# Fitting a minibinder to a bacterial RhuM family protein

This site poses a mixed chemical problem. The target, a virulence protein of the RhuM family, offers a strand edge that can accept backbone hydrogen bonds, beside greasy and aromatic patches bordered by charges. A 65-residue binder must cover the nonpolar surface without stranding polar groups.

Target sequence: MENKTYILIYQLEDGKTKIDVRLENETVWMTQKAIAELYQKGVITINEHIKNIYAEGELEENRTIRENRIVQTEGNREVERTVRFYDLELIIAVGYRVRSSRGTQFRRWATERLNEYLVKVDCQH

Starting binder: EKKFSERKKEALEFIIQTFFSIFKRKFNSGKPLYILVFFNGEWQKIESSEDLEKFFEKILEELKQ

In silico complex, binder last:
């Protein structure tokens, strides 16, 4: 269809924490906090996985990170903050590294997709 | 291209369905939940599990094309 942008924002009770998920043009962009929520891990752990992914050269930062400015209210003032978003490839790479029940669920899903392909190919014998 | 696009869609569907489950559980566990969605050029507040379901169903439908 035309321009299709879907954004989901979730704030915790403290009003300052945001989980931001953006669906654009057949991909997704997520904040670090959203990735942590997805995989049931702390933000510190997710950040270390992200650092390792880039340090090992698995993905390139300039192709998988986007920064947007957002306006947040702090007290009675508006504050602009730069927020970093990570794309689908980075999110998937983190999924292969996290050790949580959600990470295991992700890897089982990925394995099932690979097995379906291998079974179809092997059926010709 | 086409194979990559199909795997991308499957990964997106997995992520979307996972977030639906996460937020549905949060609605069921307690109140003050503040969720905003941007859809069709408009911001909308999600105030119920039913509204959340409609939002996610629309996204999944759009992914199928």
């Amino acid at each position: 269809m035309e321009n299709k942008t879907y954004i989901l924002i979730y704030q915790l009770e403290d009003g300052k924490t945001k989980i931001d998920v953006r669906l654009e043009n057949e991909t997704v962009w997520m904040t670090q906090k959203a990735i942590a929520e997805l995989y049931q891990k702390g933000v510190i752990t997710i950040n270390e996985h992200i650092k390792n992914i880039y340090a090992e050269g698995e993905l390139e930062e300039n192709r998988t990170i986007r920064e947007n400015r957002i306006v947040q209210t702090e007290g009675n003032r508006e504050v602009e903050r730069t927020v970093r978003f990570y794309d689908l490839e980075l999110i998937i790479a983190v999924g292969y590294r996290v050790r949580s029940s959600r990470g295991t669920q992700f890897r089982r899903w990925a394995t099932e997709r690979l097995n379906e392909y291998l079974v179809k190919v092997d059926c010709q014998h | 291209e086409k194979k990559f696009s199909e795997r991308k869609k499957e990964a997106l569907e997995f992520i979307i369905q996972t977030f639906f489950s996460i937020f549905k559980r949060k609605f069921n566990s307690g109140k003050p939940l503040y969720i905003l969605v941007f859809f069709n050029g408009e911001w909308q507040k999600i105030e119920s599990s039913e509204d959340l379901e409609k939002f996610f169903e629309k996204i999944l439908e759009e992914l199928k094309q």

All structures and effects on binding here come from computation, not experiment. Each candidate is compared with the parent sequence, the best binder so far, and every substitution is in the binder.

## The strand and first helix

If I introduce I to A at position 35 and F to V at position 38, does binding go down?

Prediction: Yes, it drops. A35 loses the contact with target Y10. V38 still rests against target I7, but without the backbone hydrogen bond. Either loss could loosen the paired strands.

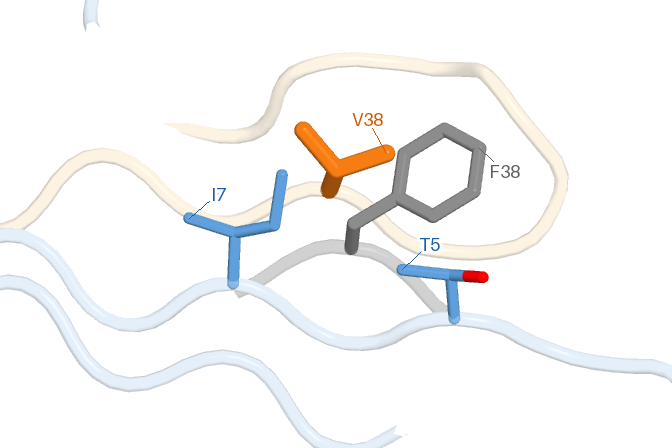
F to V at position 38 beside target T5 and I7, with the old side chain gray, the new one orange and target residues blue. Dashes in these pictures mark polar contacts in a single prediction; the description keeps to bonds found in a majority of the models.

How would binding shift with K to M at position 8, A to L at 11, I to L at 16 and F to L at 19?

Prediction: It would likely weaken. M8 and L16 keep their partners, and L11 presses against target I92 and W109. L19 holds target V21, M30 and L38 but loses A34, and binder L12 slips off target L88. No single substitution can be blamed.

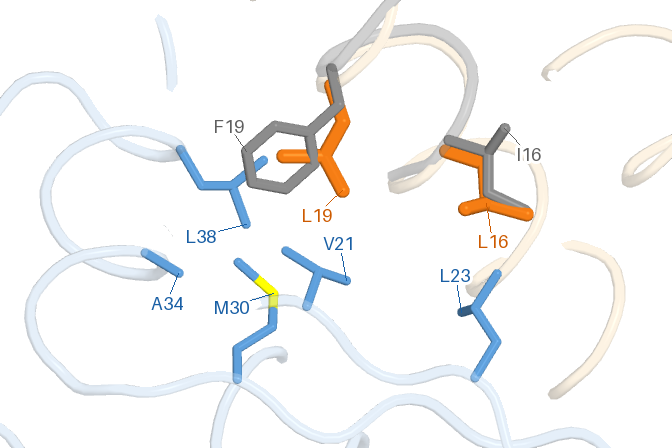
F to L at position 19 and I to L at 16, with target V21, L23, M30, A34 and L38.

Are K to F at position 8 and F to V at 19 positive, negative or null for affinity?

Prediction: Null, most likely. Of the four target residues that F19 covers, V19 keeps only V21. However, F8 adds target T27, and binder I15, I16 and I22 find new nonpolar partners, which may compensate.

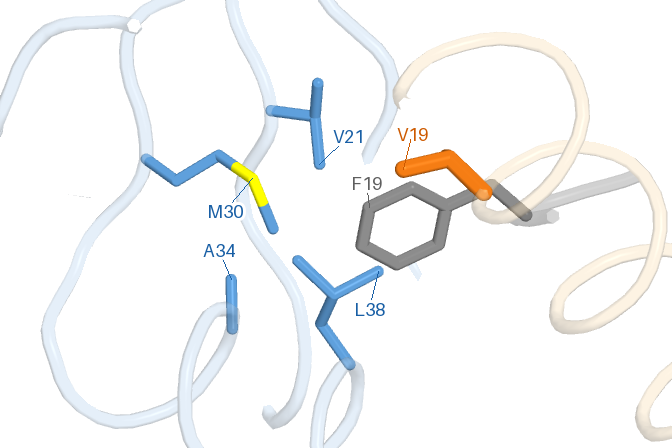
F to V at position 19, with target V21, M30, A34 and L38.

Is binding worse or better with E to W at position 10 and I to V at 59?

Prediction: Neither; it is about unchanged. W10 trades a salt bridge to target R113 for packing against R113, L114 and Y117, plus a backbone hydrogen bond to W109. In the second helix, the shorter V59 keeps target Y6 but loses L23. Gains and losses may cancel.

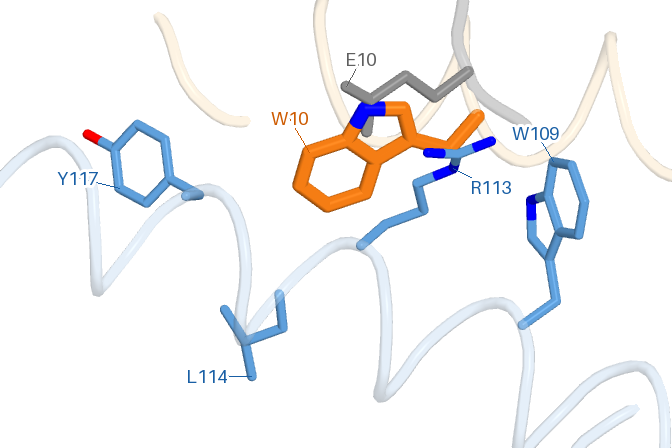
E to W at position 10, with target W109, R113, L114 and Y117.

Can a candidate with F to A at position 14 and W to F at 43 out-bind the parent sequence?

Prediction: No, it falls short. F14 lies against target Q105, F106 and W109, whereas alanine reaches only F106. On the second strand, F43 exchanges target I7 and I9 for L8. Both smaller side chains probably bury less surface.

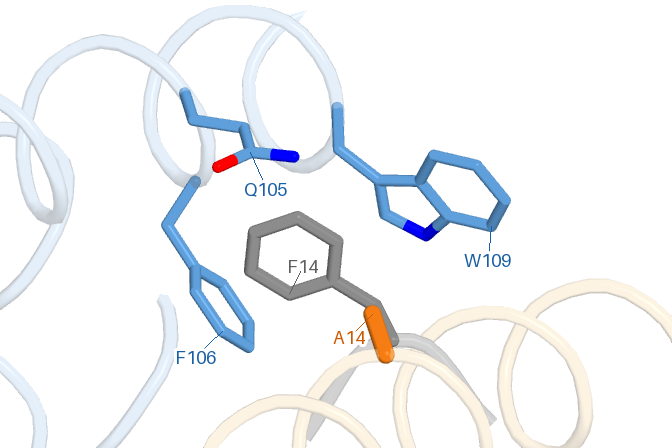
F to A at position 14, with target Q105, F106 and W109.

If I introduce F to Y at position 19, does binding go down?

Prediction: Yes, it drops. The complex has no reliable modelled arrangement, so new contacts cannot be read. F19 sits among nonpolar target V21, M30, A34 and L38, where an added hydroxyl plausibly lacks room or a partner.

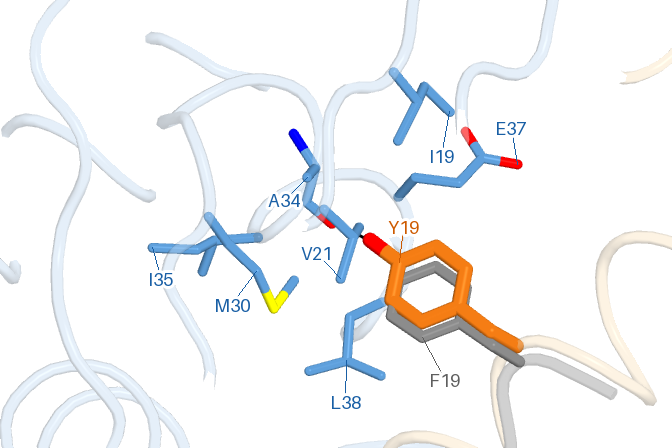
F to Y at position 19, with nearby target residues including V21, M30, A34 and L38.

## The first helix, loop and strand together

How would binding shift with E to D at position 10, F to Y at 14, I to L at 35 and L to R at 36?

Prediction: It would probably strengthen. D10 gives up the salt bridge to target R113 and hydrogen-bonds to Y117. Y14 stays against target F106 and W109 and adds a hydrogen bond to the F106 backbone, so this tyrosine finds a polar partner. L35 adds target L8, and R36 packs against target I9 while preserving their backbone pairing. The credit cannot be divided, and all four enter the parent sequence.

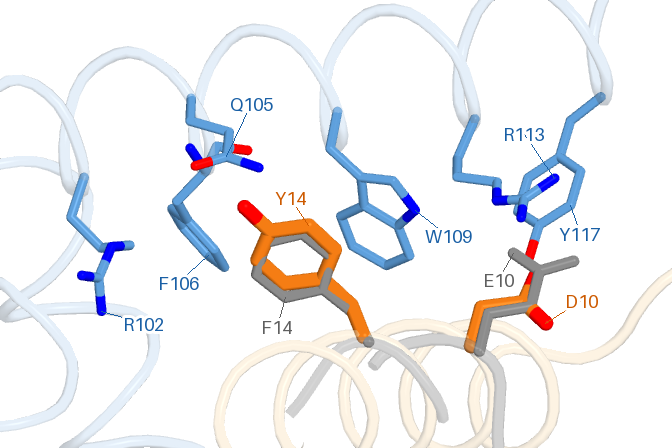
F to Y at position 14 and E to D at 10, with target residues including F106, W109, R113 and Y117.

Is P to L at position 32 positive, negative or null for affinity?

Prediction: Negative, most likely. This loop proline only grazes target E13. Leucine reaches target Y10, but binder L33 loses that residue, and binder F19 and F23 both lose target I19. Proline's rigidity may help position the neighboring segments.

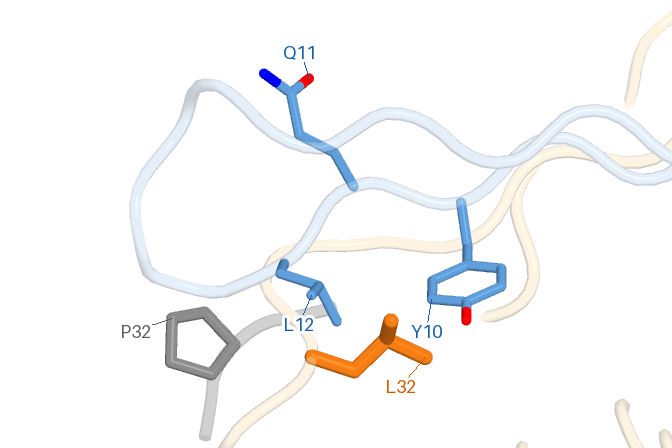
P to L at position 32 near target Y10, Q11 and L12, with the old binder overlaid on the new pose.

Is binding worse or better with A to P at position 11 and R to H at 36?

Prediction: Much worse. Neither new residue can be placed with confidence. In the parent sequence, A11 meets target I92 and W109, and R36 pairs with target I9. Proline lacks the backbone NH that a helix needs, making it the likelier culprit, though histidine may contribute.

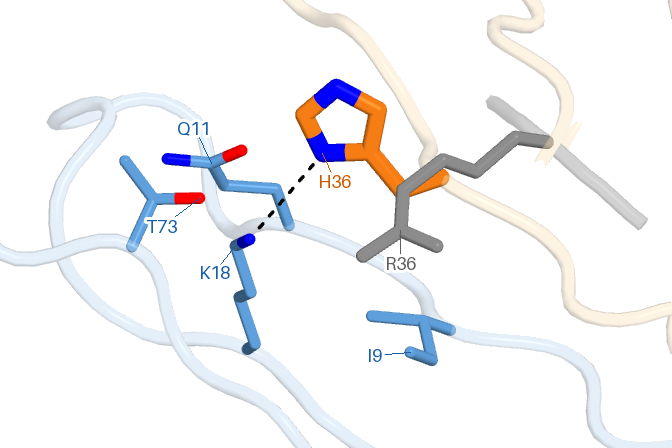
R to H at position 36, with target I9, Q11, K18 and T73.

Can a candidate with L to I at position 12 out-bind the parent sequence?

Prediction: Yes, it can. I12 keeps target T27 and L88 while releasing E26 and V28. Binder K8 gains a hydrogen bond to the target E26 backbone, and binder F56 reaches target L8. The differently branched side chain may let the helix settle more favorably. It is carried forward.

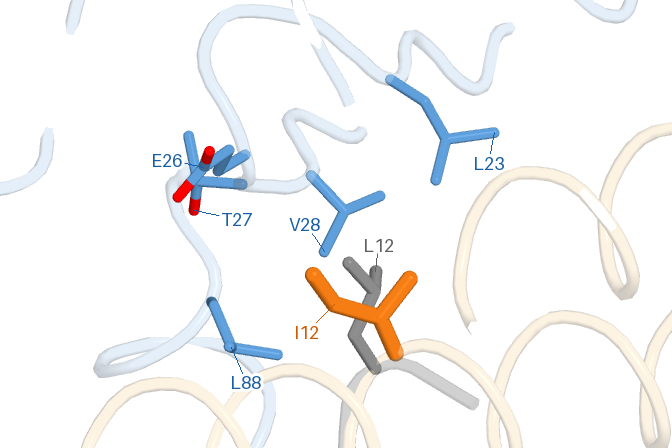
L to I at position 12, with target L23, E26, T27, V28 and L88.

## The second helix and the interface margins

If I introduce K to E at position 54 and I to L at 59, does binding go down?

Prediction: No, it goes up. Position 54 has no lasting target contact either way, and L59 keeps target Y6. Binder I12 and L63 now reach target L23, while binder F55 gains target L8 as L35 loses it. The second helix may sit better, through either substitution. Both are kept.

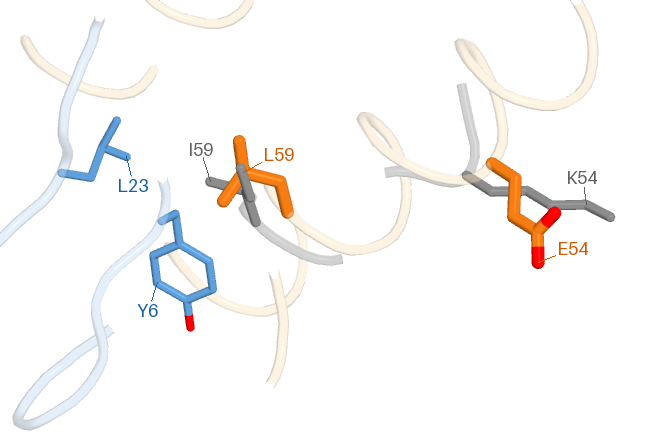
I to L at position 59 and K to E at 54, with target Y6 and L23.

How would binding shift with K to R at position 3 and P to L at 32?

Prediction: It would likely weaken sharply. Position 3 stays off the target, and L32 only brushes target Q11. Despite new contacts with target E37, binder L33 loses target Y10 and binder Y34 loses its backbone bond to target Q11. Again, replacing proline seems to unsettle the start of the strand.

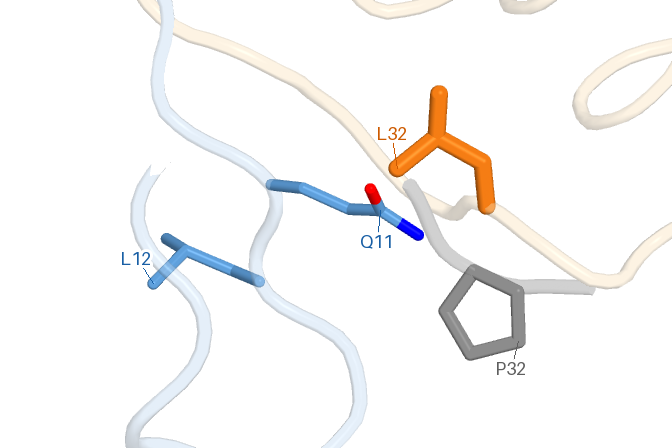
P to L at position 32 near target Q11 and L12, with the old binder overlaid on the new pose.

Are K to R at position 3 and I to L at 16 positive, negative or null for affinity?

Prediction: Null, most likely. R3 makes no lasting contact, and L16 meets target L23 as isoleucine does, although binder I12 loses it. That R3 is tolerated here points toward L32 as the previous candidate's problem.

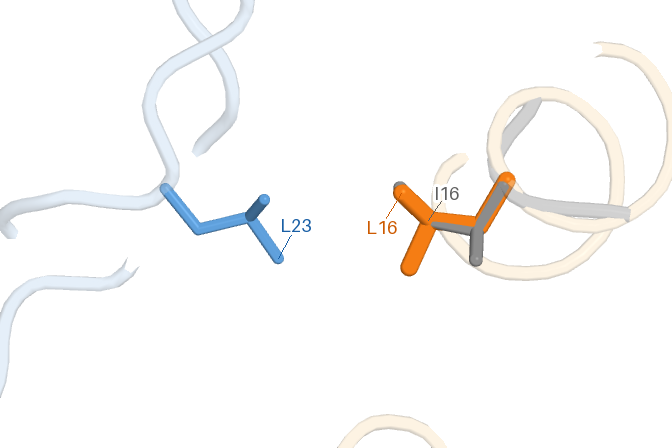
I to L at position 16, beside target L23.

Is binding worse or better with E to F at position 1 and L to V at 33?

Prediction: Better. F1 only skims target Q124, V33 keeps target Y10, and binder I12 loses target L23. These contacts do not explain the gain. Both substitutions join the parent sequence.

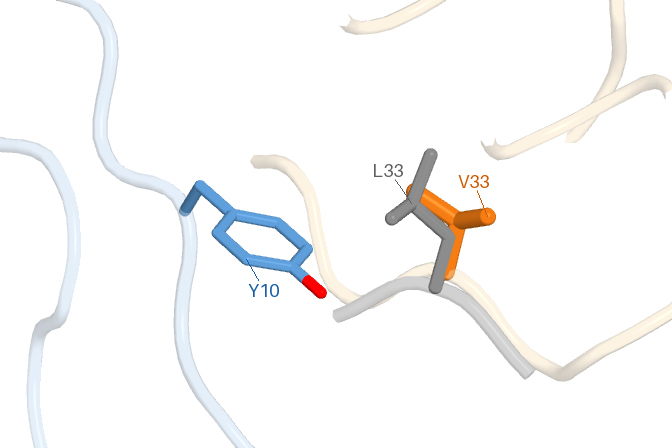
L to V at position 33, beside target Y10.

Can a candidate with R to I at position 7, I to L at 16, K to S at 26 and L to E at 59 out-bind the parent sequence?

Prediction: No, it falls far short. I7 and L16 keep target Y117 and L23, while S26 and E59 add hydrogen bonds to target Y10 and Y6. Yet binder I12, I15 and R36 lose their packing against target L88, L38 and I9, respectively. The new polar bonds apparently cannot repay that loss, and a charge at 59 may be costly to bury.

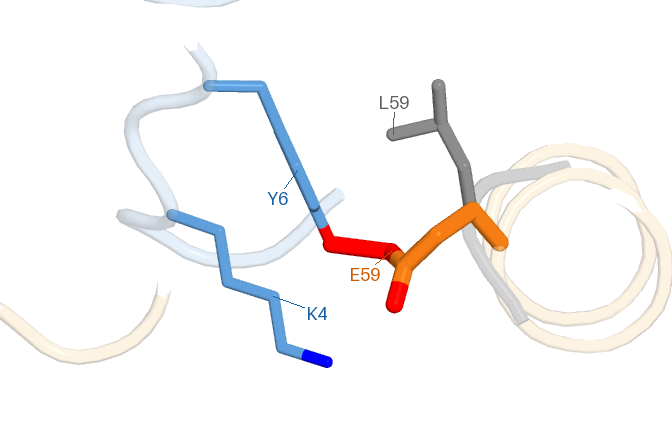
L to E at position 59, with target K4 and Y6.

If I introduce F to K at position 1, Y to N at 14, F to I at 23 and K to S at 26, does binding go down?

Prediction: Yes, steeply. K1 has no steady partner. N14 keeps target W109 but loses both the packing and the hydrogen bond with F106. I23 exchanges target Y10 and I19 for L8, and S26 hydrogen-bonds to Y10 without packing against it. Losing the rings at 14 and 23 is a plausible cause, though neither is tested alone.

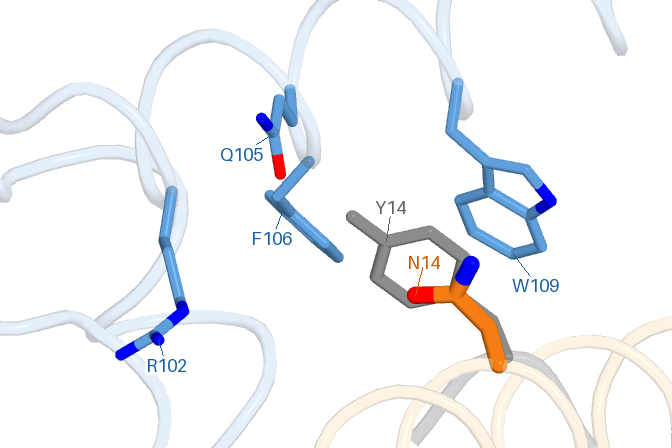
Y to N at position 14, with target R102, Q105, F106 and W109.

## The assembled interface

The best design is the candidate that adds F1 and V33, and it also carries D10, I12, Y14, L35, R36, E54 and L59. It is predicted to bind far better than the starting binder, with a confidently modelled interface.

Final binder: FKKFSERKKDAIEYIIQTFFSIFKRKFNSGKPVYLRVFFNGEWQKIESSEDLEEFFEKLLEELKQ

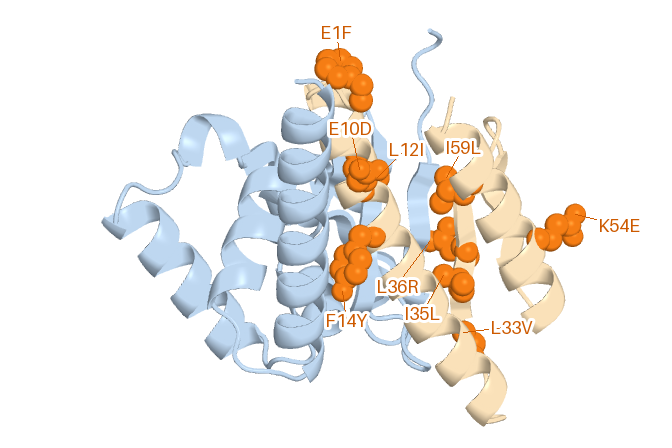
The final complex, with the target pale blue, the binder pale orange and side chains that differ from the start as orange spheres.

The predictions favor a binder whose first helix presents a largely nonpolar face: isoleucine at 12 against target T27 and L88, isoleucine or leucine at 16 against L23, and phenylalanines at 19 and 23 against the patch spanning Y10, I19, V21, M30 and L38. Valine at 19 is tolerated in company with F8. Position 14 suits an aromatic ring against target F106 and W109, and the best design uses Y14 and D10 to hydrogen-bond to the F106 backbone and Y117.

They also favor backbone pairing of binder positions 34, 36 and 38 with target Q11, I9 and I7, preceded by proline at 32. Bulky side chains at 35, 38 and 43 cover that strand, and leucine at 59 meets target Y6.

The clearest things to avoid are tyrosine at 19 and leucine at 32. Proline at 11, small residues at 14, serine at 26 and glutamate at 59 are also suspect, though each appears only alongside other substitutions.